# Fitting a nanobody to an archaeal PRC-barrel domain protein

How can a binder cover an oily patch while accommodating the positive charges beside it? That is the problem at this site on a PRC-barrel domain protein from Archaeoglobi, where hydrophobic side chains and exposed backbone lie next to lysines and arginines.

Target sequence: MIGEISTLLGLKVYTDEGRYVGVVKDLVLDVENRRIKSLAISDYNKTLINSKAKGVLIPYRLVKAVGDIVIVKDVFKAKKEED

Starting nanobody: QVQLVETGGGLVQPGGSLRLSCTASGFLLFLADARWVRQAPGKGLEWLSGITALEGTTTYADSVKGRFTISRDNAKNTLYLQMNSLQPDDTAVYFCAAEVGPDGSRVGQISSSDYWGQGTQVTVSS

This is the structural model for those sequences.
Amino acid sequence: MIGEISTLLGLKVYTDEGRYVGVVKDLVLDVENRRIKSLAISDYNKTLINSKAKGVLIPYRLVKAVGDIVIVKDVFKAKKEED
Amino acid sequence: QVQLVETGGGLVQPGGSLRLSCTASGFLLFLADARWVRQAPGKGLEWLSGITALEGTTTYADSVKGRFTISRDNAKNTLYLQMNSLQPDDTAVYFCAAEVGPDGSRVGQISSSDYWGQGTQVTVSS
């Protein structure tokens, strides 16, 4: 767990459709169940995440893969369509 | 910084209606299991309604089914509780609560909530 935590910090996050999401700045842990609950994301893509907060939480259950980047399921709204 | 803020409470006559709002910051409600919970004077917490992350599947306690409606406005990052046919025993402090990283099946459970608002008072009285 500690090794996995340090590996995640600073990684860029993309969706499984290739859309940039943001950068992992911190983690929220579920200590009782010994797992990562959420990624705290900064420098995030405002097209995907409409927020004014400095950081935004992304549920860890969306993570599909971790390597040099983090890949999450693309659950964000599609690109703009006709109005 | 995560925050939930309830508004819309107040005094209402029996049979009346009221809509509560809960605005979230620091996370997207669309990605959370969200719920409404109340605490009547001298009683414990009572789960009322929940809405699941992503799919937005709604559930209700039997005590409010048919009278209360939970909904979510993702553009405003706001959760709602529409309360109709209010009676004096609906008098309580109403809280919104959220699980931001849900495992998908606990929307009907108070204990899995990570964040809570401060509550808004609803009083039903003539």

All structures here are computed models, and all binding outcomes are predicted from them rather than measured. Numbering is sequential along each chain. Each variant is built on and compared with the current lead, initially the starting nanobody.

## p.Phe27Trp

Does p.Phe27Trp leave binding unchanged?

Prediction: No, binding goes down.

Phe27, in the binder's CDR1 loop, only grazes target Val56 and Leu57. Tryptophan's larger ring system may be hard to house here, but the variant has no reliable pose to confirm that.

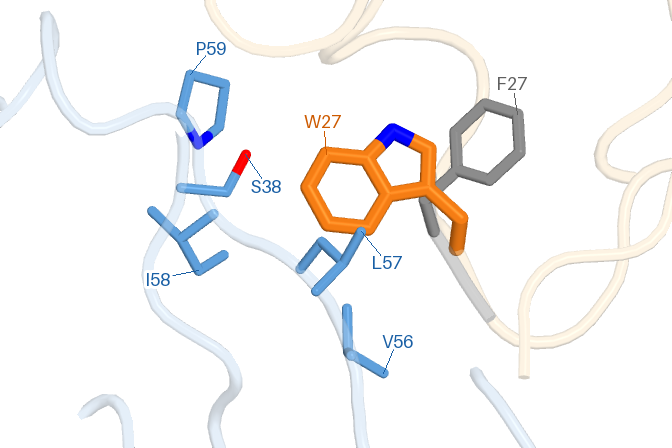
p.Phe27Trp, laid onto the earlier pose near target Val56 and Leu57, with the old side chain gray, the new one orange and target residues blue. Only one of the repeated predictions is pictured each time, with dashes for its possible hydrogen bonds; a bond that most other predictions lack is treated as absent in the text.

## p.Ala53Val

What verdict describes the binding consequence of p.Ala53Val?

Prediction: Decline.

Ala53 in CDR2 just reaches target Arg61. Valine branches close to the backbone, so it may add bulk without useful reach. Its contacts cannot be modeled with confidence.

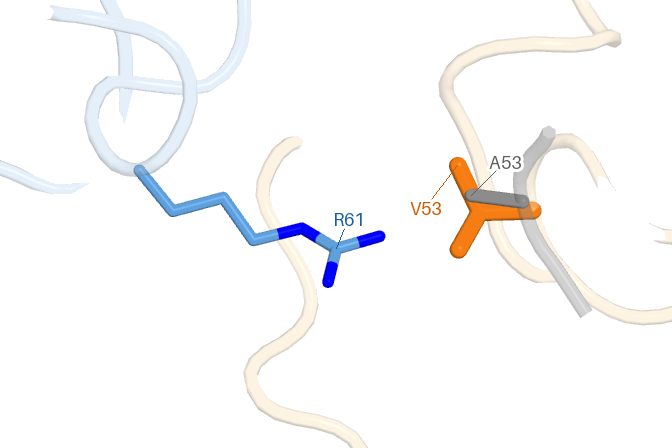
p.Ala53Val beside target Arg61.

## p.Tyr115Arg

In which direction, if any, does p.Tyr115Arg move binding?

Prediction: Downward, binding deteriorates.

Tyr115 in CDR3 brushes target Leu57. Arginine trades an aromatic ring for positive charge, plausibly a poor match for a hydrophobic spot on an already basic site, though no dependable pose emerges.

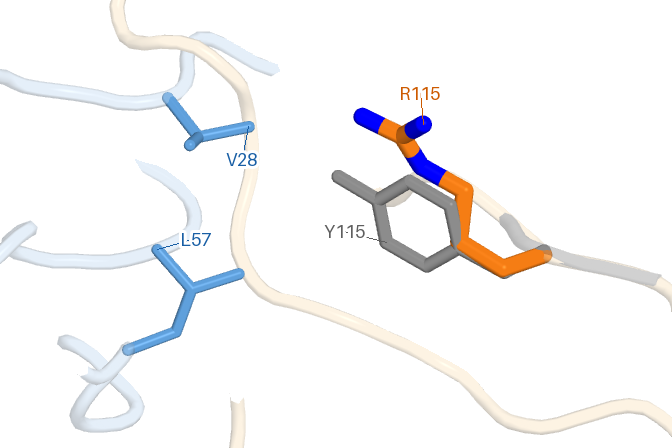
p.Tyr115Arg, overlaid on the earlier pose, with target Val28 and Leu57.

## p.Leu28Ala and p.Leu31Ile

After p.Leu28Ala and p.Leu31Ile, does the binder attach better than before?

Prediction: No, it attaches less well.

In CDR1, Leu28 rests against target Ile49 and Leu31 against target Pro59. Alanine removes hydrophobic surface, while isoleucine moves a branch toward the backbone. Either could spoil the fit, and the variant's placement is uncertain.

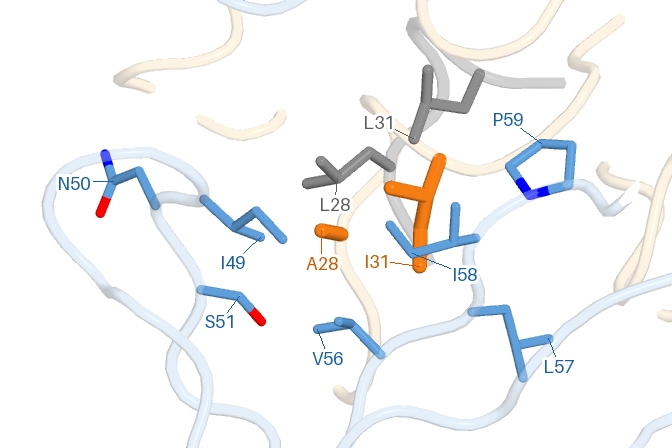
p.Leu28Ala and p.Leu31Ile near target Ile49, Leu57 and Pro59.

## p.Gly101Phe

After p.Gly101Phe, does the nanobody bind more or less avidly?

Prediction: Less avidly, it seems.

Gly101 in CDR3 lightly touches target Lys37, Ser38 and Pro59. Glycine lets a backbone approach closely, and there may be no room for a phenyl ring. The model offers no trustworthy arrangement to check.

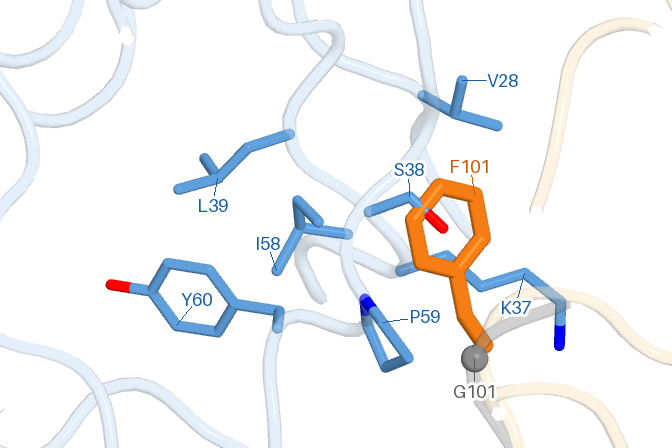
p.Gly101Phe, placed on the earlier pose, among target Lys37, Ser38 and Pro59.

## p.Gly26Ile and p.Leu54Tyr

Is p.Gly26Ile with p.Leu54Tyr an upgrade?

Prediction: No, more of a sidegrade.

The binder adopts a different pose. Gly26 in CDR1 shares a backbone-to-backbone hydrogen bond with target Leu57, whereas Ile26 has no lasting contact. In CDR2, Leu54 leans on target Val75, while Tyr54 spreads across target Leu57, Ile58, Pro59, Leu62, Val75 and Phe76 and hydrogen-bonds to the Leu57 backbone. Gains and losses may cancel. The starting nanobody remains the current lead.

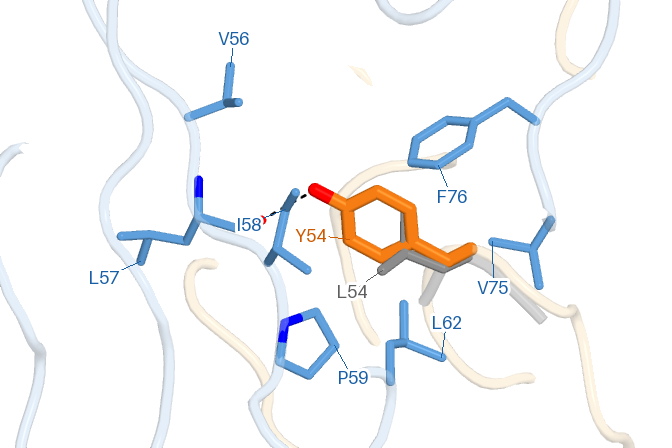
p.Leu54Tyr, with the old binder laid onto the new pose, near target Leu57, Pro59 and Val75.

## p.Pro102Gly

Does p.Pro102Gly leave binding unchanged?

Prediction: No, binding goes up.

With either residue, this CDR3 backbone hydrogen-bonds to target Arg61. Binder Val100 now also packs against target Pro59, although binder Asp114 loses its packing and salt bridge with target Lys37. Proline's ring restricts the backbone, so glycine may free the loop to settle against the hydrophobic strand. This variant becomes the current lead.

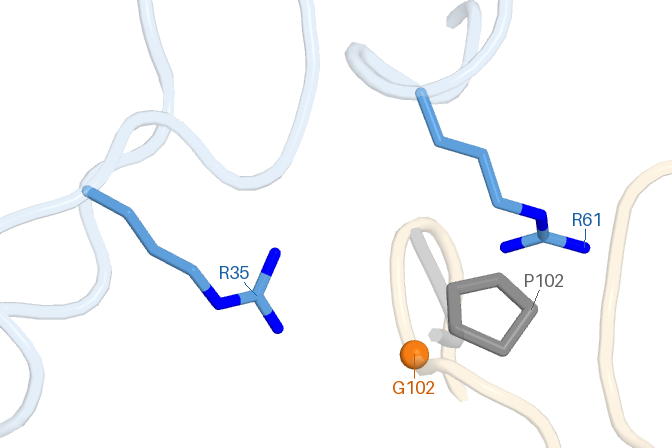
p.Pro102Gly with target Arg35 and Arg61.

## p.Leu28Phe

What is the binding consequence of p.Leu28Phe?

Prediction: Decline.

The predicted loss is large. Binder Leu28 nestles against target Ile49, and the phenylalanine variant cannot be placed reliably. Both side chains are hydrophobic, which suggests that shape matters here.

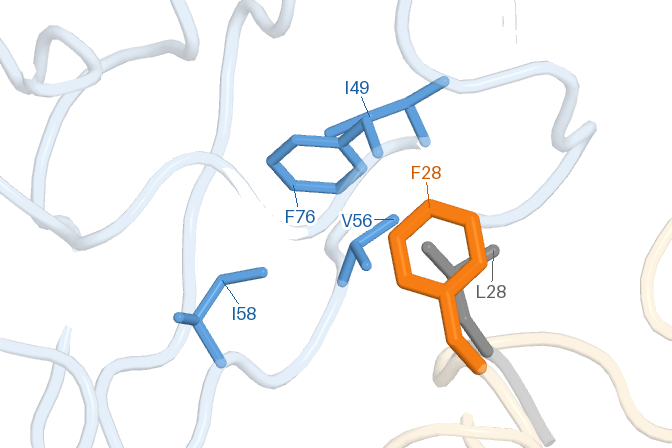
p.Leu28Phe near target Ile49, Val56, Ile58 and Phe76.

## p.Val100Leu and p.Gly102Pro

Which way, if any, does binding move with p.Val100Leu and p.Gly102Pro?

Prediction: Downward, and steeply.

Binder Val100 covers target Leu57 and Pro59, but Leu100 keeps only Leu57, from which binder Tyr115 loses its packing. The restored Pro102 retains the backbone bond to target Arg61, and binder Asp114 regains its salt bridge to target Lys37. That charge pair apparently cannot make up for the lost packing.

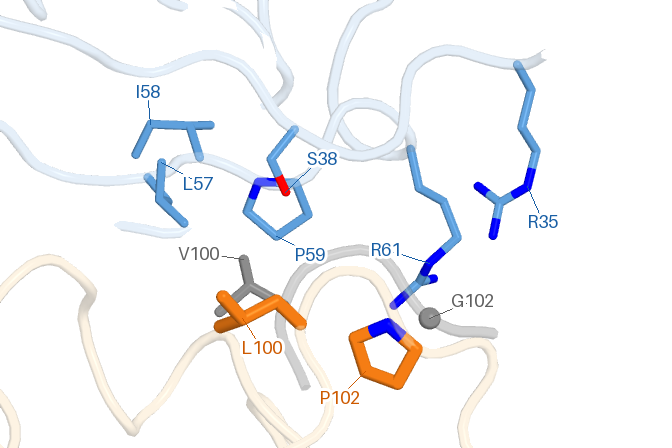
p.Val100Leu and p.Gly102Pro beside target Leu57, Pro59 and Arg61.

## p.Phe30Tyr and p.Ser113Phe

Does the binder attach better after p.Phe30Tyr and p.Ser113Phe?

Prediction: Yes, it attaches better.

Phe30 in CDR1 lies against target Val75. Tyr30 instead meets target Phe76 and Lys77 and hydrogen-bonds to the Lys77 backbone, chemistry that suits a hydroxyl-tipped ring. In CDR3, Ser113 skims target Lys37, while Phe113 makes no consistent contact. The contacts point toward tyrosine, but neither replacement is tested alone. Both enter the current lead.

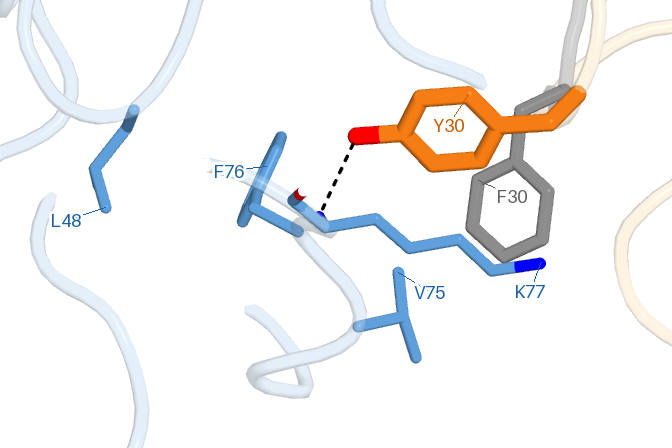
p.Phe30Tyr with target Val75, Phe76 and Lys77.

## p.Leu28Phe in the Tyr30 background

After p.Leu28Phe in this setting, does the nanobody bind more or less avidly?

Prediction: Far less avidly, it seems.

Binder Phe28 contacts target Ile49 and Phe76 just as Leu28 does, but its neighbors change. Binder Tyr30 loses its packing and hydrogen bond with target Lys77, and binder Leu31 shifts from target Phe76 to Val75. The larger ring probably disturbs the rest of CDR1.

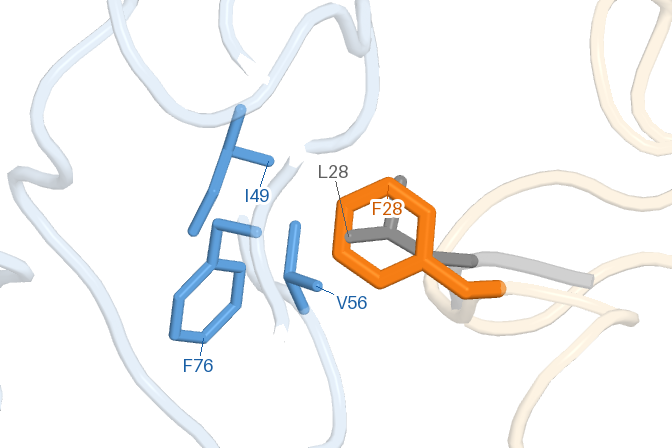
p.Leu28Phe beside target Ile49, Val56 and Phe76.

## p.Val100Leu

Is p.Val100Leu alone an upgrade?

Prediction: No, a large downgrade.

Like valine, binder Leu100 rests on target Leu57 and Pro59. However, binder Gly101 loses its backbone hydrogen bond to target Arg35, and binder Leu31 comes away from target Phe76. One extra carbon may be enough to prop the surfaces apart.

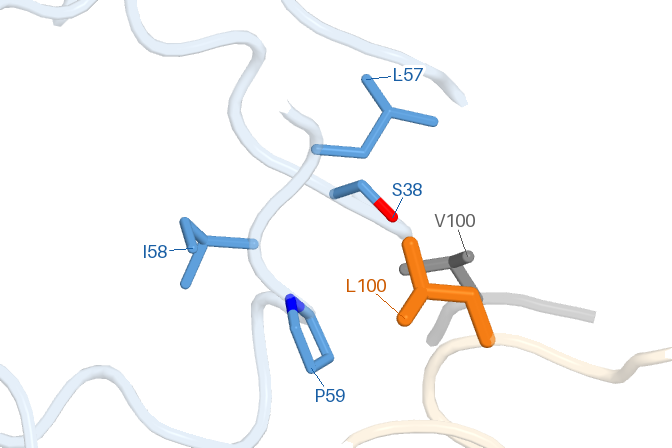
p.Val100Leu with target Ser38, Leu57, Ile58 and Pro59.

## p.Gly26Met and p.Tyr30Asp

Do p.Gly26Met and p.Tyr30Asp leave binding unchanged?

Prediction: No, binding goes down.

Binder Met26 preserves the backbone bond to target Leu57. Short, charged Asp30 only grazes target Val75 and Lys77, giving up tyrosine's packing and hydrogen bond without forming a salt bridge. Binder Val2 and Leu31 also lose their contacts with target Leu57 and Phe76, respectively. Both replacements may contribute.

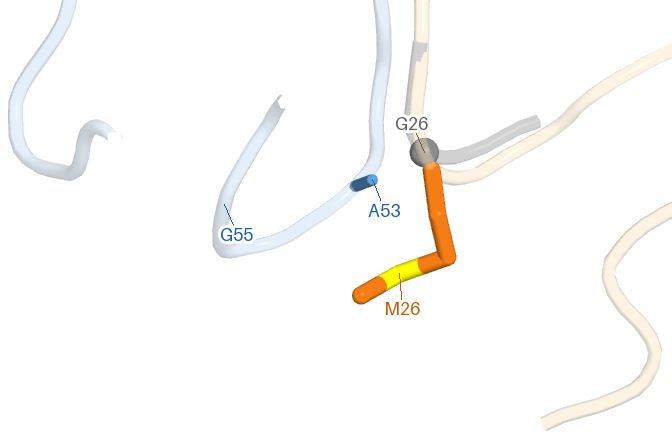
p.Gly26Met near target Ala53 and Gly55.

## p.Gly26Leu

What verdict sums up the effect of p.Gly26Leu on binding?

Prediction: Decline.

The backbone bond to target Leu57 survives, yet binder Val2 again parts from that leucine, and binder Leu31 from target Phe76. Making room for a side chain at binder position 26 seems to cost packing elsewhere.

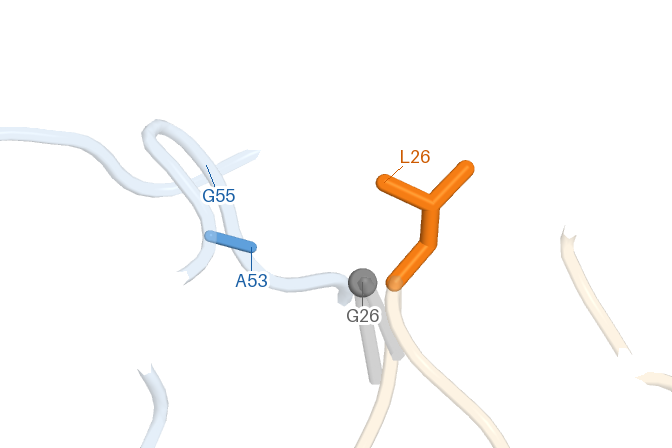
p.Gly26Leu near target Ala53 and Gly55.

## p.Tyr30Phe and p.Val100Leu

In which direction, if any, do p.Tyr30Phe and p.Val100Leu shift binding?

Prediction: Downward, binding deteriorates sharply.

Binder Tyr30, which engages target Phe76 and Lys77, loses its hydroxyl, and binder Val100 is lengthened over target Leu57 and Pro59. No convincing pose results. Since p.Val100Leu alone brings a large predicted loss, this pair cannot tell us what the hydroxyl is worth.

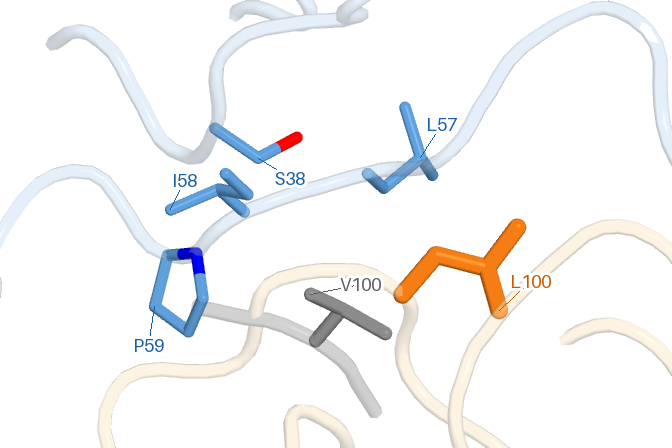
p.Val100Leu beside target Leu57 and Pro59.

## p.Ala53Trp

After p.Ala53Trp, does the binder attach better than before?

Prediction: Yes, it attaches better.

Where binder Ala53 scarcely meets target Arg61, Trp53 packs against target Pro59, Arg61 and Leu62. A broad indole suits both hydrophobic residues and arginine's long, flat-ended side chain. It probably spans a gap that valine could not, although valine was tried in an earlier background. This variant becomes the current lead.

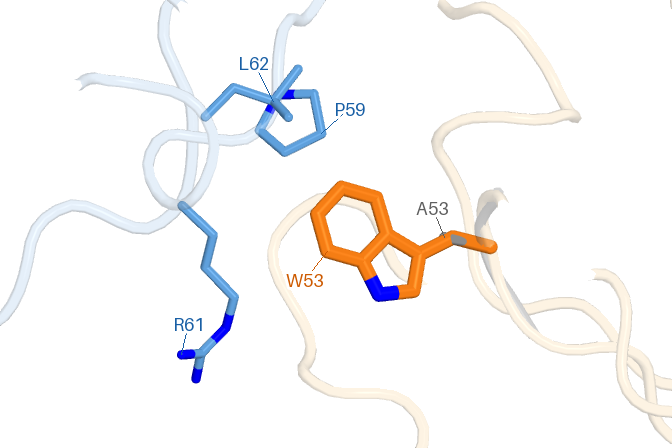
p.Ala53Trp with target Pro59, Arg61 and Leu62.

## p.Gly26Val

With p.Gly26Val, does the nanobody bind more or less avidly?

Prediction: Less avidly, it seems.

The backbone bond to target Leu57 persists, and binder Phe27 gains packing on that residue while binder Val2 loses it. Binder Ser25 and Asp103 add backbone hydrogen bonds to target Ser51 and Arg61, respectively. Given these gains, the contacts do not readily explain the decline.

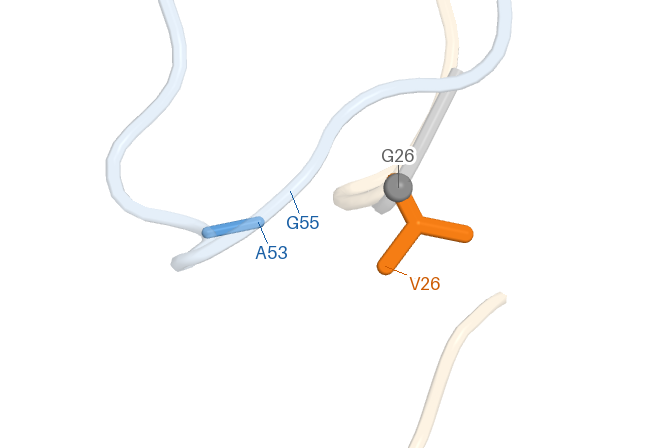
p.Gly26Val near target Ala53 and Gly55.

## p.Gly26Ile and p.Leu31Tyr

Is p.Gly26Ile with p.Leu31Tyr an upgrade?

Prediction: No, a major downgrade.

In the current lead, Gly26 bonds to the backbone of target Leu57, and Leu31 fits against target Pro59 and Leu62. Enlarging both may crowd CDR1, but the new pose is uncertain and the two effects cannot be separated.

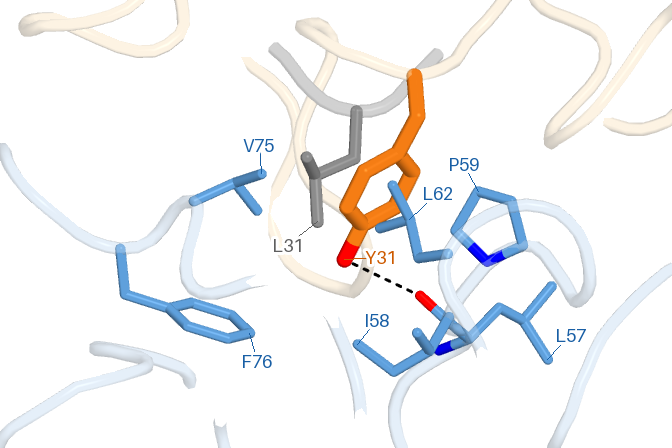
p.Leu31Tyr among target Pro59, Leu62, Val75 and Phe76.

## p.Val100Leu in the Trp53 background

Does p.Val100Leu leave binding unchanged in this setting?

Prediction: No, binding goes down.

Binder Leu100 keeps valine's contacts with target Leu57 and Pro59. Yet binder Trp53 slips off that proline, and binder Glu99 loses its packing and salt bridge with target Lys37. Again, the longer side chain appears to unseat other contacts.

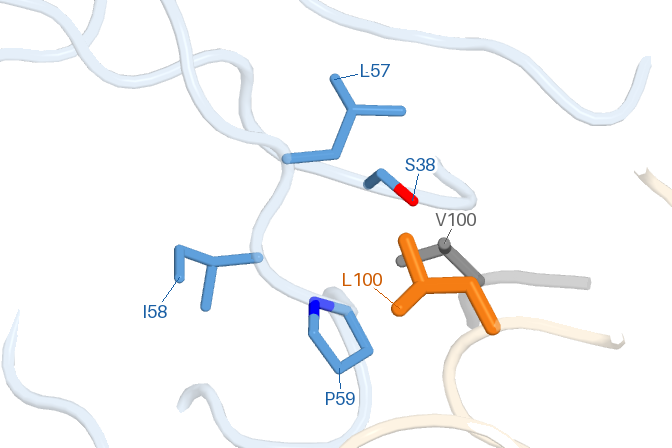
p.Val100Leu near target Ser38, Leu57 and Pro59.

## What this target wants from a binder

The best design overall carries p.Phe30Tyr, p.Ala53Trp, p.Pro102Gly and p.Ser113Phe. It is predicted to bind far better than the start, and its interface is modeled with confidence.

Final sequence: QVQLVETGGGLVQPGGSLRLSCTASGFLLYLADARWVRQAPGKGLEWLSGITWLEGTTTYADSVKGRFTISRDNAKNTLYLQMNSLQPDDTAVYFCAAEVGGDGSRVGQISSFDYWGQGTQVTVSS

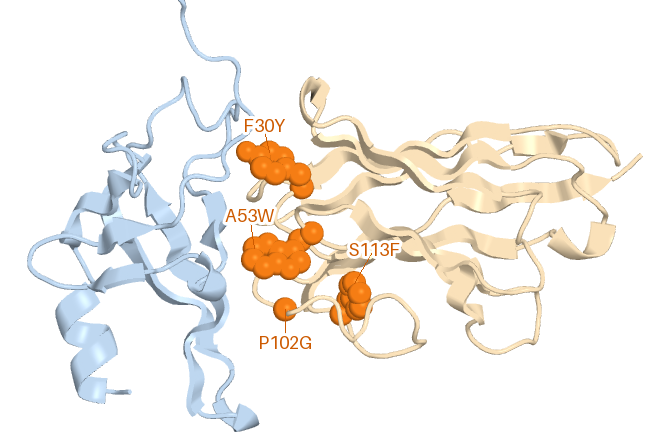
The whole final complex, with the target pale blue, the binder pale orange and side chains that differ from the start as orange spheres.

The predictions favor closely fitted aliphatic side chains on the hydrophobic patch: binder Leu28 on target Ile49 and Phe76, Leu31 on target Pro59 and Leu62, and Val100 on target Leu57 and Pro59. Binder Val2 and Tyr115 also cover target Leu57, and Leu54 covers target Val75.

They favor aromatics where there seems to be room, with Trp53 reaching target Pro59, Arg61 and Leu62, and Tyr30, introduced together with Phe113, meeting target Phe76 and Lys77. Glycine is preferred at binder positions 26, 101 and 102, where the backbone does the hydrogen bonding. Acidic Glu99 and Asp114 of the binder pair with target Lys37, though neither was varied.

The predictions argue against enlarging binder positions 26, 28, 100 or 101, and against tryptophan at 27, valine at 53, proline at 102 or arginine at 115. Even a conservative replacement can keep its own contacts while costing other residues theirs, so judge it across the whole interface.